The target is a bacterial lipoate–protein ligase, or possibly one domain of it. Its site is a surface of helices and adjoining loops, with one strand residue, where charged side chains lie among nonpolar ones.

Target sequence: MHGEYKVPGGKLVVVDLEVKDGLLADVRLSGDFFLEPPEALDDINASLCGLPAESDETSIAAAVARALPSGAELFGFSPEAVAVTVRRALA

Starting antibody Fv: VH: EVQLQQSGPELVKPGASVKMSCKASGYTFTKYRMHWVKQKPGQGLEWIGYINPKYDYTKYNEKFKGKATLTSDKSSSTAYMELSSLTSEDSAVYYCARIPPPEYWGQGTLVTVSA VL: DIVMTQSPATLSVTPGDRVSLSCRASQSIISFLHWYRQKSHESPRLLIKYAKYLESGIPSRFSGSGSGSDFTLSINSVEPEDVGVYYCQNFVTDTITFGSGTKLEIK

The predicted pose of the binder on its target:
């Protein structure tokens, strides 16, 4: 499954994922945004794996936000942008 | 299969320190935080903190700052907790747990602090 | 810190009864709540994740409901094996808070 979201005033966010037994699986976030530290991308992907596919944008954004290491910096996107992108992949 | 194998029971004296282990297998150790939870006999569950093995980043419940120290060894896929300046209030079962789901809990390490 | 309040503290029931256990958060935790059962001398076992979703291998007599700050665990028809202490757990941030627990007993 595939979703894309161009953040107004920001960058492109892309997600590829699967749904297994009603839960998100094999999540791969990408795009032309910046993330510091770059290793935090794996933390975002992991936070989305196992999340119910029925989760609303608020829940998805909160899951992403709590998974980020302290002091992580997101440029051109946000946890909310990831949530929009994930919902688009599931639509 | 995912397993969290904790070190055996400890009988220790007040004022000493104890270090316990939680060996993870069946998954990529650095992809998940390892949480630690205290349970005194006949009482509820109390969150101590977590370590993120990827960064050696830790987060503590304020109540346990200065009491508990969380570390990990990526090469052995093992998380550690050290408790310092032990008192009878530290007598409890201590669990390691991989949270969030799919969740796995270790079997617990019993610590008994006895004069 | 978010305080998790469980009620009742103890619930004595007869096999076959339908029961409900309450968990309230001092602030909204959205649906970032797990329910656990702990049997005597065992590790906690996850029953319900994200307030509503049954964990694999848990009997369908268990269900969860609620969002925001008010949550309920229901057991449709209690069986003797359901004896234990039930904990709710908040994980809306990267810190965790457990409720004080509800002890389920058979009369």

Every structure here is a prediction and every verdict on binding is computed, with no measurement behind either. Numbering runs sequentially along each chain rather than following an antibody scheme. Each mutant is made from the current lead, initially the starting Fv, and compared with it.

## Mutant 1

The light-chain changes are Y to L at position 50, which rests on target L51 and P52, and V to E at position 92, which grazes target R66. The pair is predicted to be severely damaging and is dropped. No reliable pose emerges, so neither the lost ring nor the added charge can be singled out.

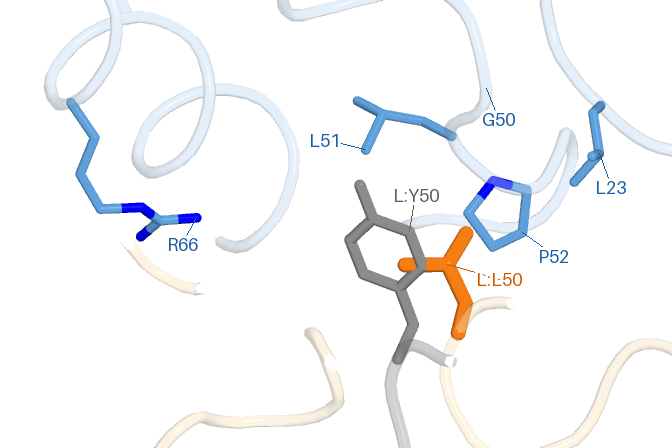
Light-chain Y to L at position 50 near target G50, L51 and P52, with the old side chain gray, the new one orange and the target's residues blue. In every panel, a dashed line is a polar contact in that particular model; the text counts only contacts that most of the models share.

## Mutant 2

Heavy-chain P to Y at position 100 comes with light-chain T to W at position 93. Both original residues just brush target R66. By the model, this mutant is far less likely to bind, and the lead stands. Its placement is uncertain; two bulky rings may crowd R66, or losing proline may reshape CDR-H3.

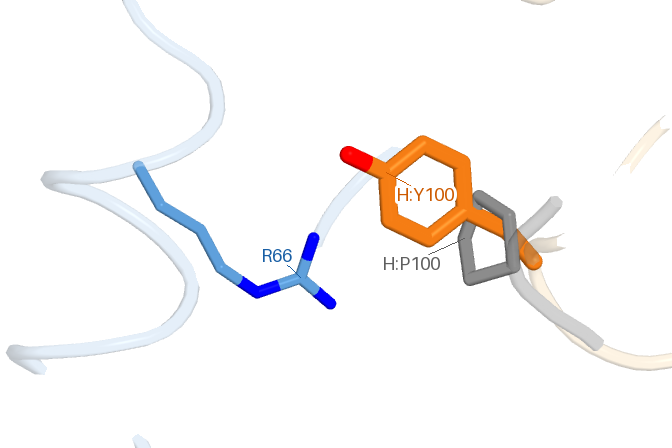
Heavy-chain P to Y at position 100, laid onto the earlier pose beside target R66.

## Mutant 3

In heavy-chain CDR-H2, the changes are N to R at position 52 and K to R at position 54. The asparagine grazes target D43, while the lysine contacts target E39 and forms a salt bridge with D42. Together they are predicted to strengthen binding, and this becomes the current lead.

Heavy-chain R52 forms a salt bridge with target D43 and hydrogen bonds to the backbone of A67 and L68. Heavy-chain R54 now bridges to both target D42 and D43. Arginine's broad, charged tip can serve several acceptors at once, which plausibly outweighs the contacts lost by heavy-chain R33 and Y57.

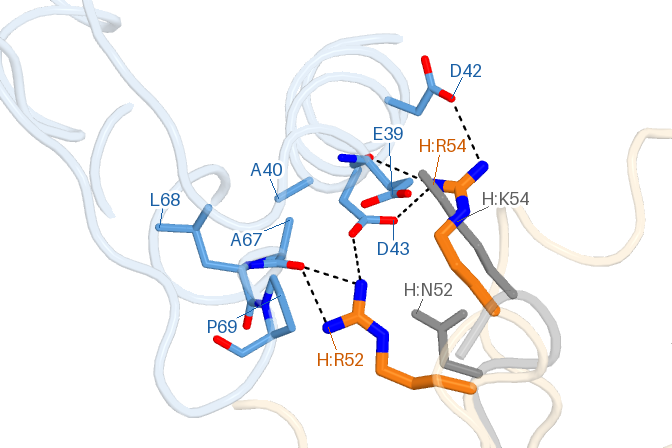
Heavy-chain N to R at position 52 and K to R at position 54, with target E39, D42, D43, A67 and L68.

## Mutant 4

Heavy-chain R to Y at position 54 alters a partner of target E39, D42 and D43. Light-chain F to E at position 91 alters a residue whose backbone hydrogen bonds to target R66. The combination is predicted to be tolerated, without gain, so the lead stays. The tyrosine contacts only target E39, but new salt bridges may compensate: light-chain E91 with target R66, and heavy-chain K31 with target D42.

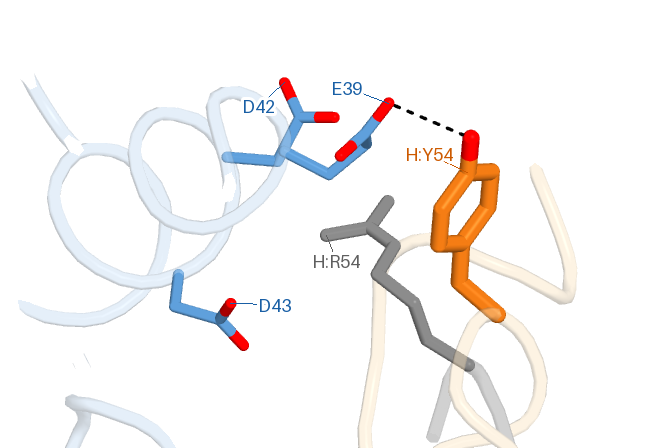
Heavy-chain R to Y at position 54, with target E39, D42 and D43.

## Mutant 5

Heavy-chain Y to F at position 32, which has no steady contact, accompanies light-chain Y to T at position 53, which lies against target P52 and hydrogen bonds to E54. Binding is predicted to weaken, and neither change is kept. The phenylalanine grazes target A46. The threonine seems too short to replace tyrosine's contacts, and light-chain K52 also loses its salt bridge with target E54.

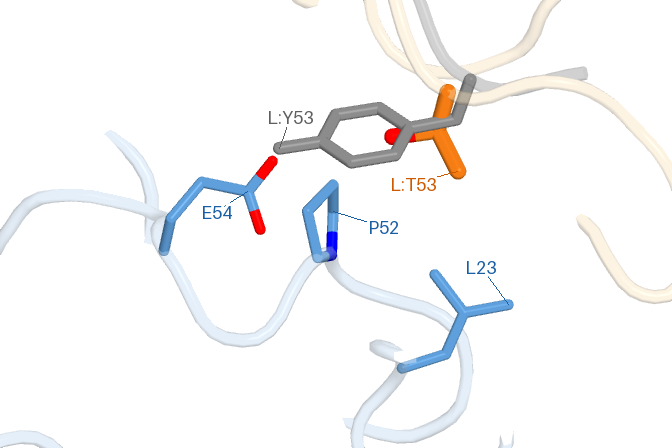
Light-chain Y to T at position 53, with target L23, P52 and E54.

## Mutant 6

The changes are heavy-chain Y to L at position 57 and light-chain S to I at position 31, neither of which steadily touches the target in the lead. The pair is predicted to be advantageous and is carried forward. The leucine settles against target P69, as does heavy-chain R52, and the isoleucine against target P52 and S59. Both changes probably help cover exposed proline rings, though their shares are unknown.

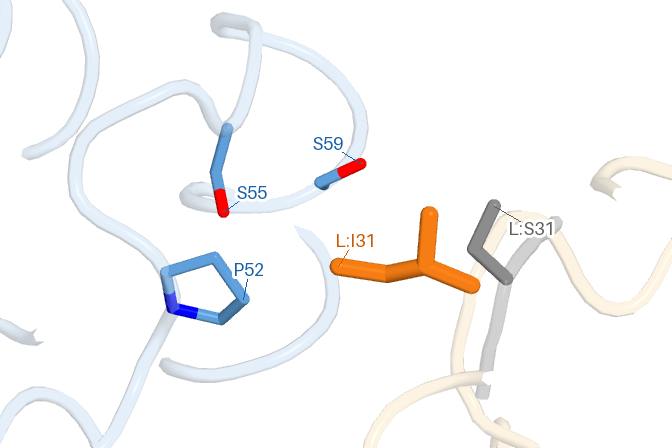
Light-chain S to I at position 31, with target P52, S55 and S59.

## Mutant 7

Heavy-chain Y to F at position 32, still without steady contact, is paired with light-chain F to L at position 91, whose backbone bonds to target R66. Predicted binding is essentially unchanged, and the lead stays. The phenylalanine makes no lasting contact, and the leucine keeps the hydrogen bond, which needs no particular side chain. This result also points to light-chain position 53 as the likelier problem in mutant 5.

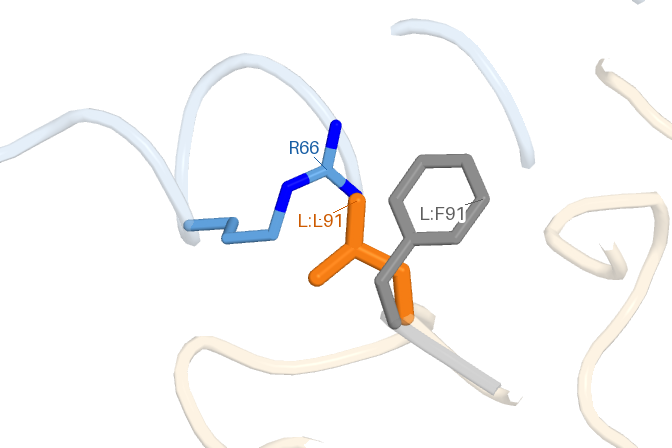
Light-chain F to L at position 91, beside target R66.

## Mutant 8

The light chain takes F to L at position 32 and Y to R at position 50. The original rings cover target S59, A62 and A63, and target G50, L51 and P52, respectively. The mutant is predicted to weaken binding sharply and is set aside. No dependable pose is found, but stripping two rings from a largely nonpolar surface while adding a charge is a plausible cause.

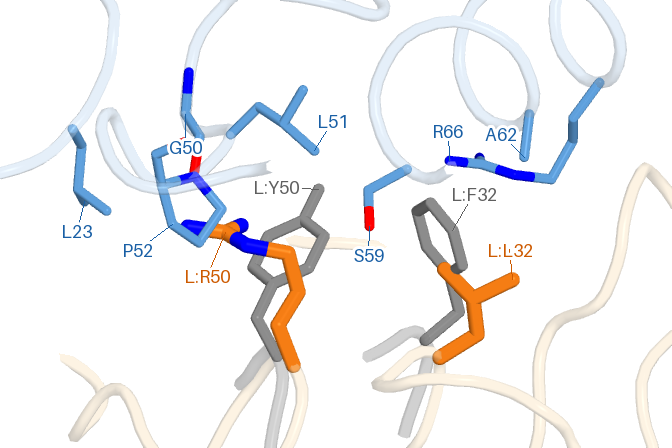
Light-chain F to L at position 32 and Y to R at position 50, laid onto the earlier pose with target L51, P52, S59 and A62.

## Mutant 9

Heavy-chain Y to F at position 55 joins light-chain Y to S at position 53. The first tyrosine lies against target P37, D43 and P69 and hydrogen bonds to D43; the second covers target L23 and P52 and bonds to E54. The model rates this mutant much less likely to bind, so it is dropped.

The phenylalanine still packs but cannot bond to target D43, and the serine hardly reaches the surface. Heavy-chain R54 also loses its bridge to D43. Losing both tyrosines' bonds to acids probably contributes.

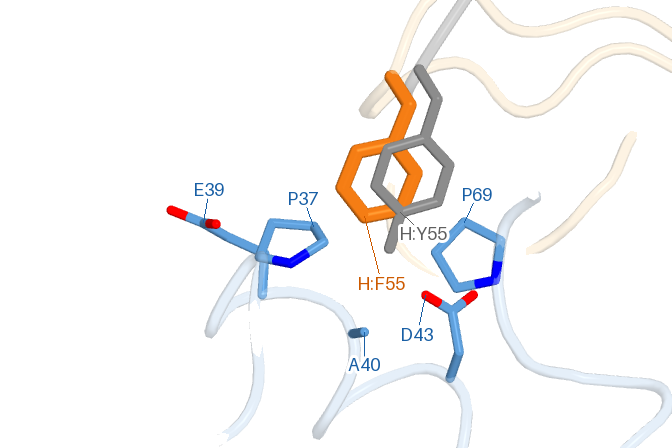
Heavy-chain Y to F at position 55, with target P37, E39, D43 and P69.

## Mutant 10

The same tyrosines, bonded to target D43 and E54, change differently: heavy-chain Y to R at position 55 and light-chain Y to W at position 53. A large loss of binding is predicted, and the lead holds. The arginine forms salt bridges with target E36 and E39 but leaves D43 and P69, while the tryptophan packs without bonding to target E54. New salt bridges apparently cannot make up for these losses and those of heavy-chain R33 and R52.

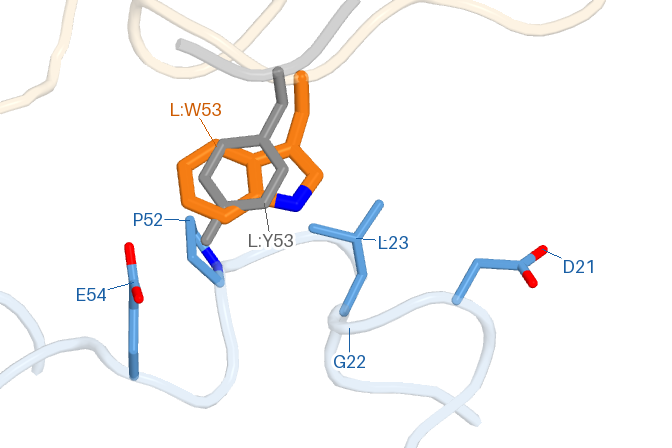
Light-chain Y to W at position 53, with target L23, P52 and E54.

## Mutant 11

In light-chain CDR-L1, I to V at position 29 alters a residue with no steady contact, and I to L at position 30 alters one resting on target S59. By the model, this mutant is more likely to bind, and it becomes the current lead. The valine stays off the target, the leucine shifts to target T58, and heavy-chain R52 regains a backbone bond to target L68. The fit may be subtly better, but the contacts do not clearly explain the gain.

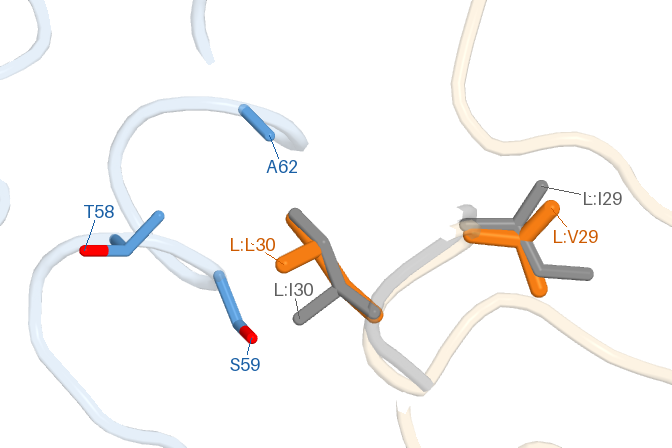
Light-chain I to V at position 29 and I to L at position 30, with target T58, S59 and A62.

## Mutant 12

Heavy-chain Y to E at position 55, which contacts target D43 and P69, comes with light-chain V to Y at position 92, which brushes target R66. The pair is predicted to be damaging and is not kept. The new tyrosine only skims target A62 and R66. The glutamate sits close to target D43, where repulsion may explain the bonds lost by heavy-chain R52 and R54.

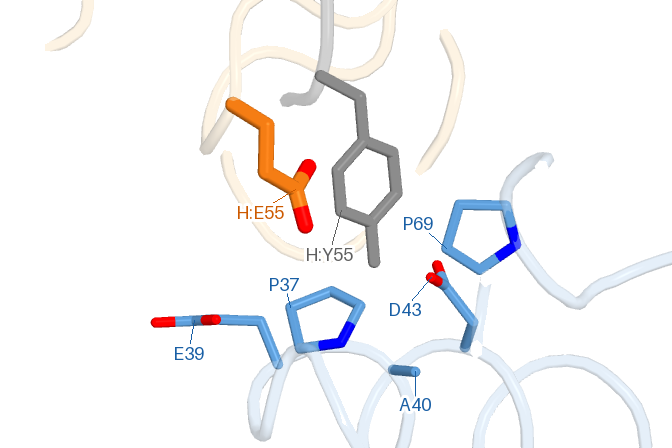
Heavy-chain Y to E at position 55, with target E39, D43 and P69.

## Mutant 13

Here heavy-chain Y to L at position 55, the partner of target D43 and P69, accompanies light-chain T to V at position 93, which grazes target R66. Weaker binding is predicted, leaving the lead in place. The valine grazes R66 as before, while the leucine keeps target P69 but loses D43. Nonpolar packing alone seems insufficient here.

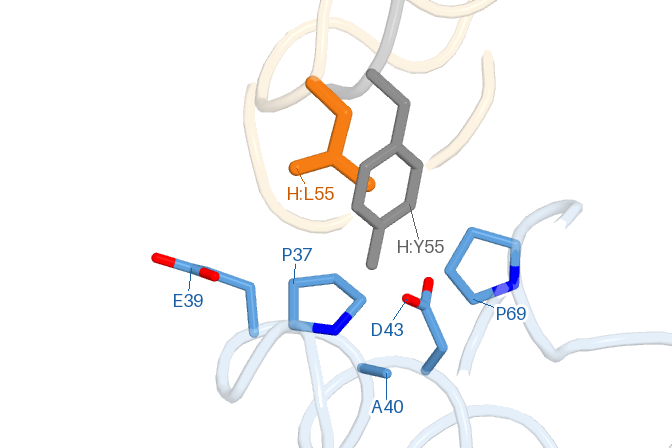
Heavy-chain Y to L at position 55, with target D43 and P69.

## Mutant 14

Heavy-chain R to Y at position 54 is combined with light-chain K to I at position 52. The arginine forms salt bridges with target D42 and D43, and the lysine with target E54. This mutant is less likely to bind, by the model, and is discarded. The tyrosine contacts only target E39, and the isoleucine makes no steady contact. Unlike in mutant 4, no new salt bridges offset the losses, which may explain the difference.

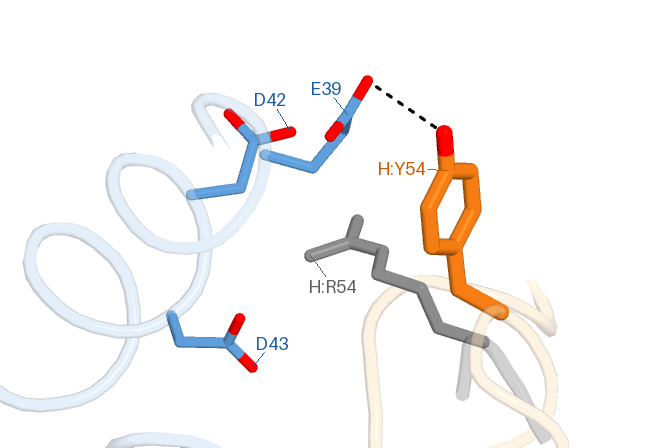
Heavy-chain R to Y at position 54, with target E39, D42 and D43.

## Mutant 15

The heavy-chain changes are R to K at position 54, which contacts target E39, D42 and D43, and E to D at position 103, which has no steady contact. They are predicted to be tolerated but no better, so the lead remains. The aspartate stays clear, while the lysine keeps target E39 and the D43 bridge. Either positive residue seems adequate, hinting that heavy-chain R52 matters more in mutant 3.

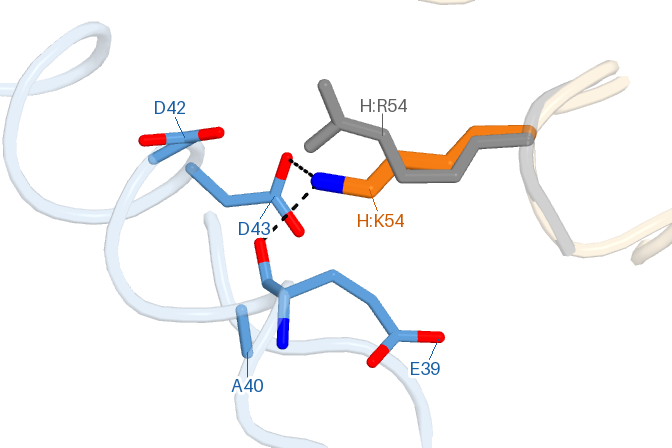
Heavy-chain R to K at position 54, with target E39, D42 and D43.

## Mutant 16

Heavy-chain Y to D at position 55 is paired with light-chain Y to S at position 50. These tyrosines lie against target D43 and P69, and target G50, L51 and P52, respectively. The result is predicted to be heavily damaging and is dropped. The aspartate has no steady contact, the serine retains only target P52, and heavy-chain R52 and R54 lose bonds. Both ends of the interface probably loosen together.

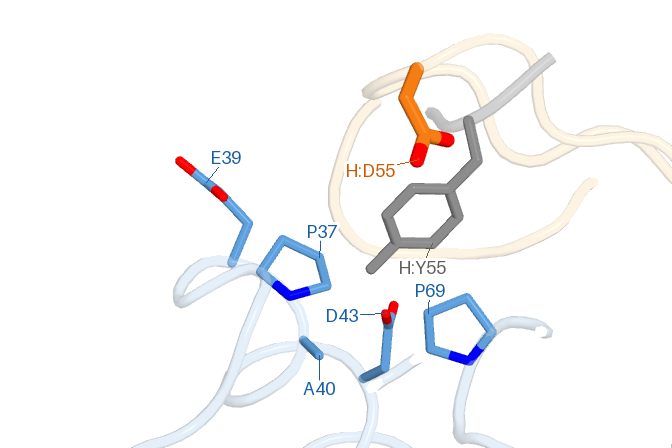
Heavy-chain Y to D at position 55, with target E39, D43 and P69.

## Mutant 17

The light-chain changes are F to E at position 32, which covers target L51, S59, A62, A63 and R66, and Y to L at position 53, which contacts target L23, P52 and E54. They are predicted to weaken binding and are not adopted. The glutamate forms a salt bridge with target R66, and the leucine keeps only target P52. The bridge seems a poor trade for broad aromatic packing and a hydrogen bond.

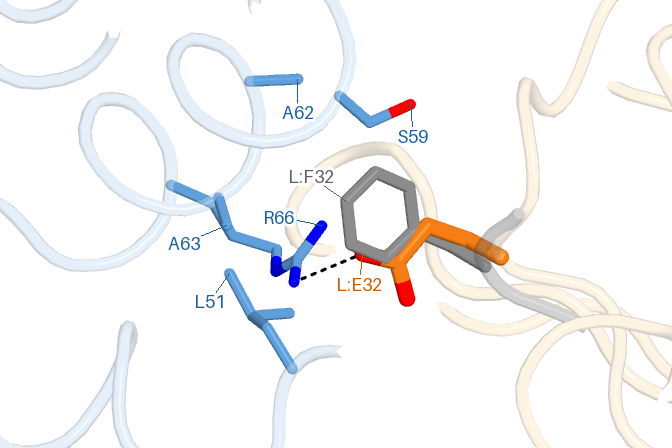
Light-chain F to E at position 32, with target L51, S59, A62, A63 and R66.

## The best design

Mutant 11 is the best overall, with a confidently modelled interface, and is predicted to be far more likely to bind than the starting Fv. It carries heavy-chain R52, R54 and L57 and light-chain V29, L30 and I31.

Final sequence: VH: EVQLQQSGPELVKPGASVKMSCKASGYTFTKYRMHWVKQKPGQGLEWIGYIRPRYDLTKYNEKFKGKATLTSDKSSSTAYMELSSLTSEDSAVYYCARIPPPEYWGQGTLVTVSA VL: DIVMTQSPATLSVTPGDRVSLSCRASQSVLIFLHWYRQKSHESPRLLIKYAKYLESGIPSRFSGSGSGSDFTLSINSVEPEDVGVYYCQNFVTDTITFGSGTKLEIK

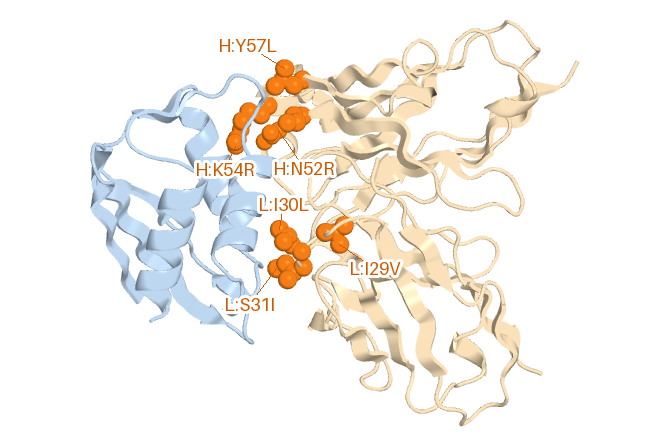
The final complex, with the target pale blue, the binder pale orange and side chains that differ from the start as orange spheres.

## What this target wants

At target E39, D42 and D43, the predictions favor positive charge: arginine at heavy-chain position 52, which also reaches the target's A67 and L68 backbone, and arginine or lysine at heavy-chain 54. Heavy-chain 55 suits tyrosine, which bonds to target D43 while covering P69.

Across target L51, P52 and the helix face from T58 to R66, they favor light-chain aromatics, F32, Y50 and Y53, flanked by aliphatic L30 and I31. Light-chain Y53 and K52 engage target E54. Target R66 exchanges backbone hydrogen bonds with heavy-chain R33 and light-chain position 91, where the side chain appears flexible in identity.

Because changes come in pairs, individual roles remain inferences. Still, the predictions argue against acids at heavy-chain 55, bulky rings placed together at heavy-chain 100 and light-chain 93, and trading the contacting aromatics for smaller or charged residues, even when a salt bridge results.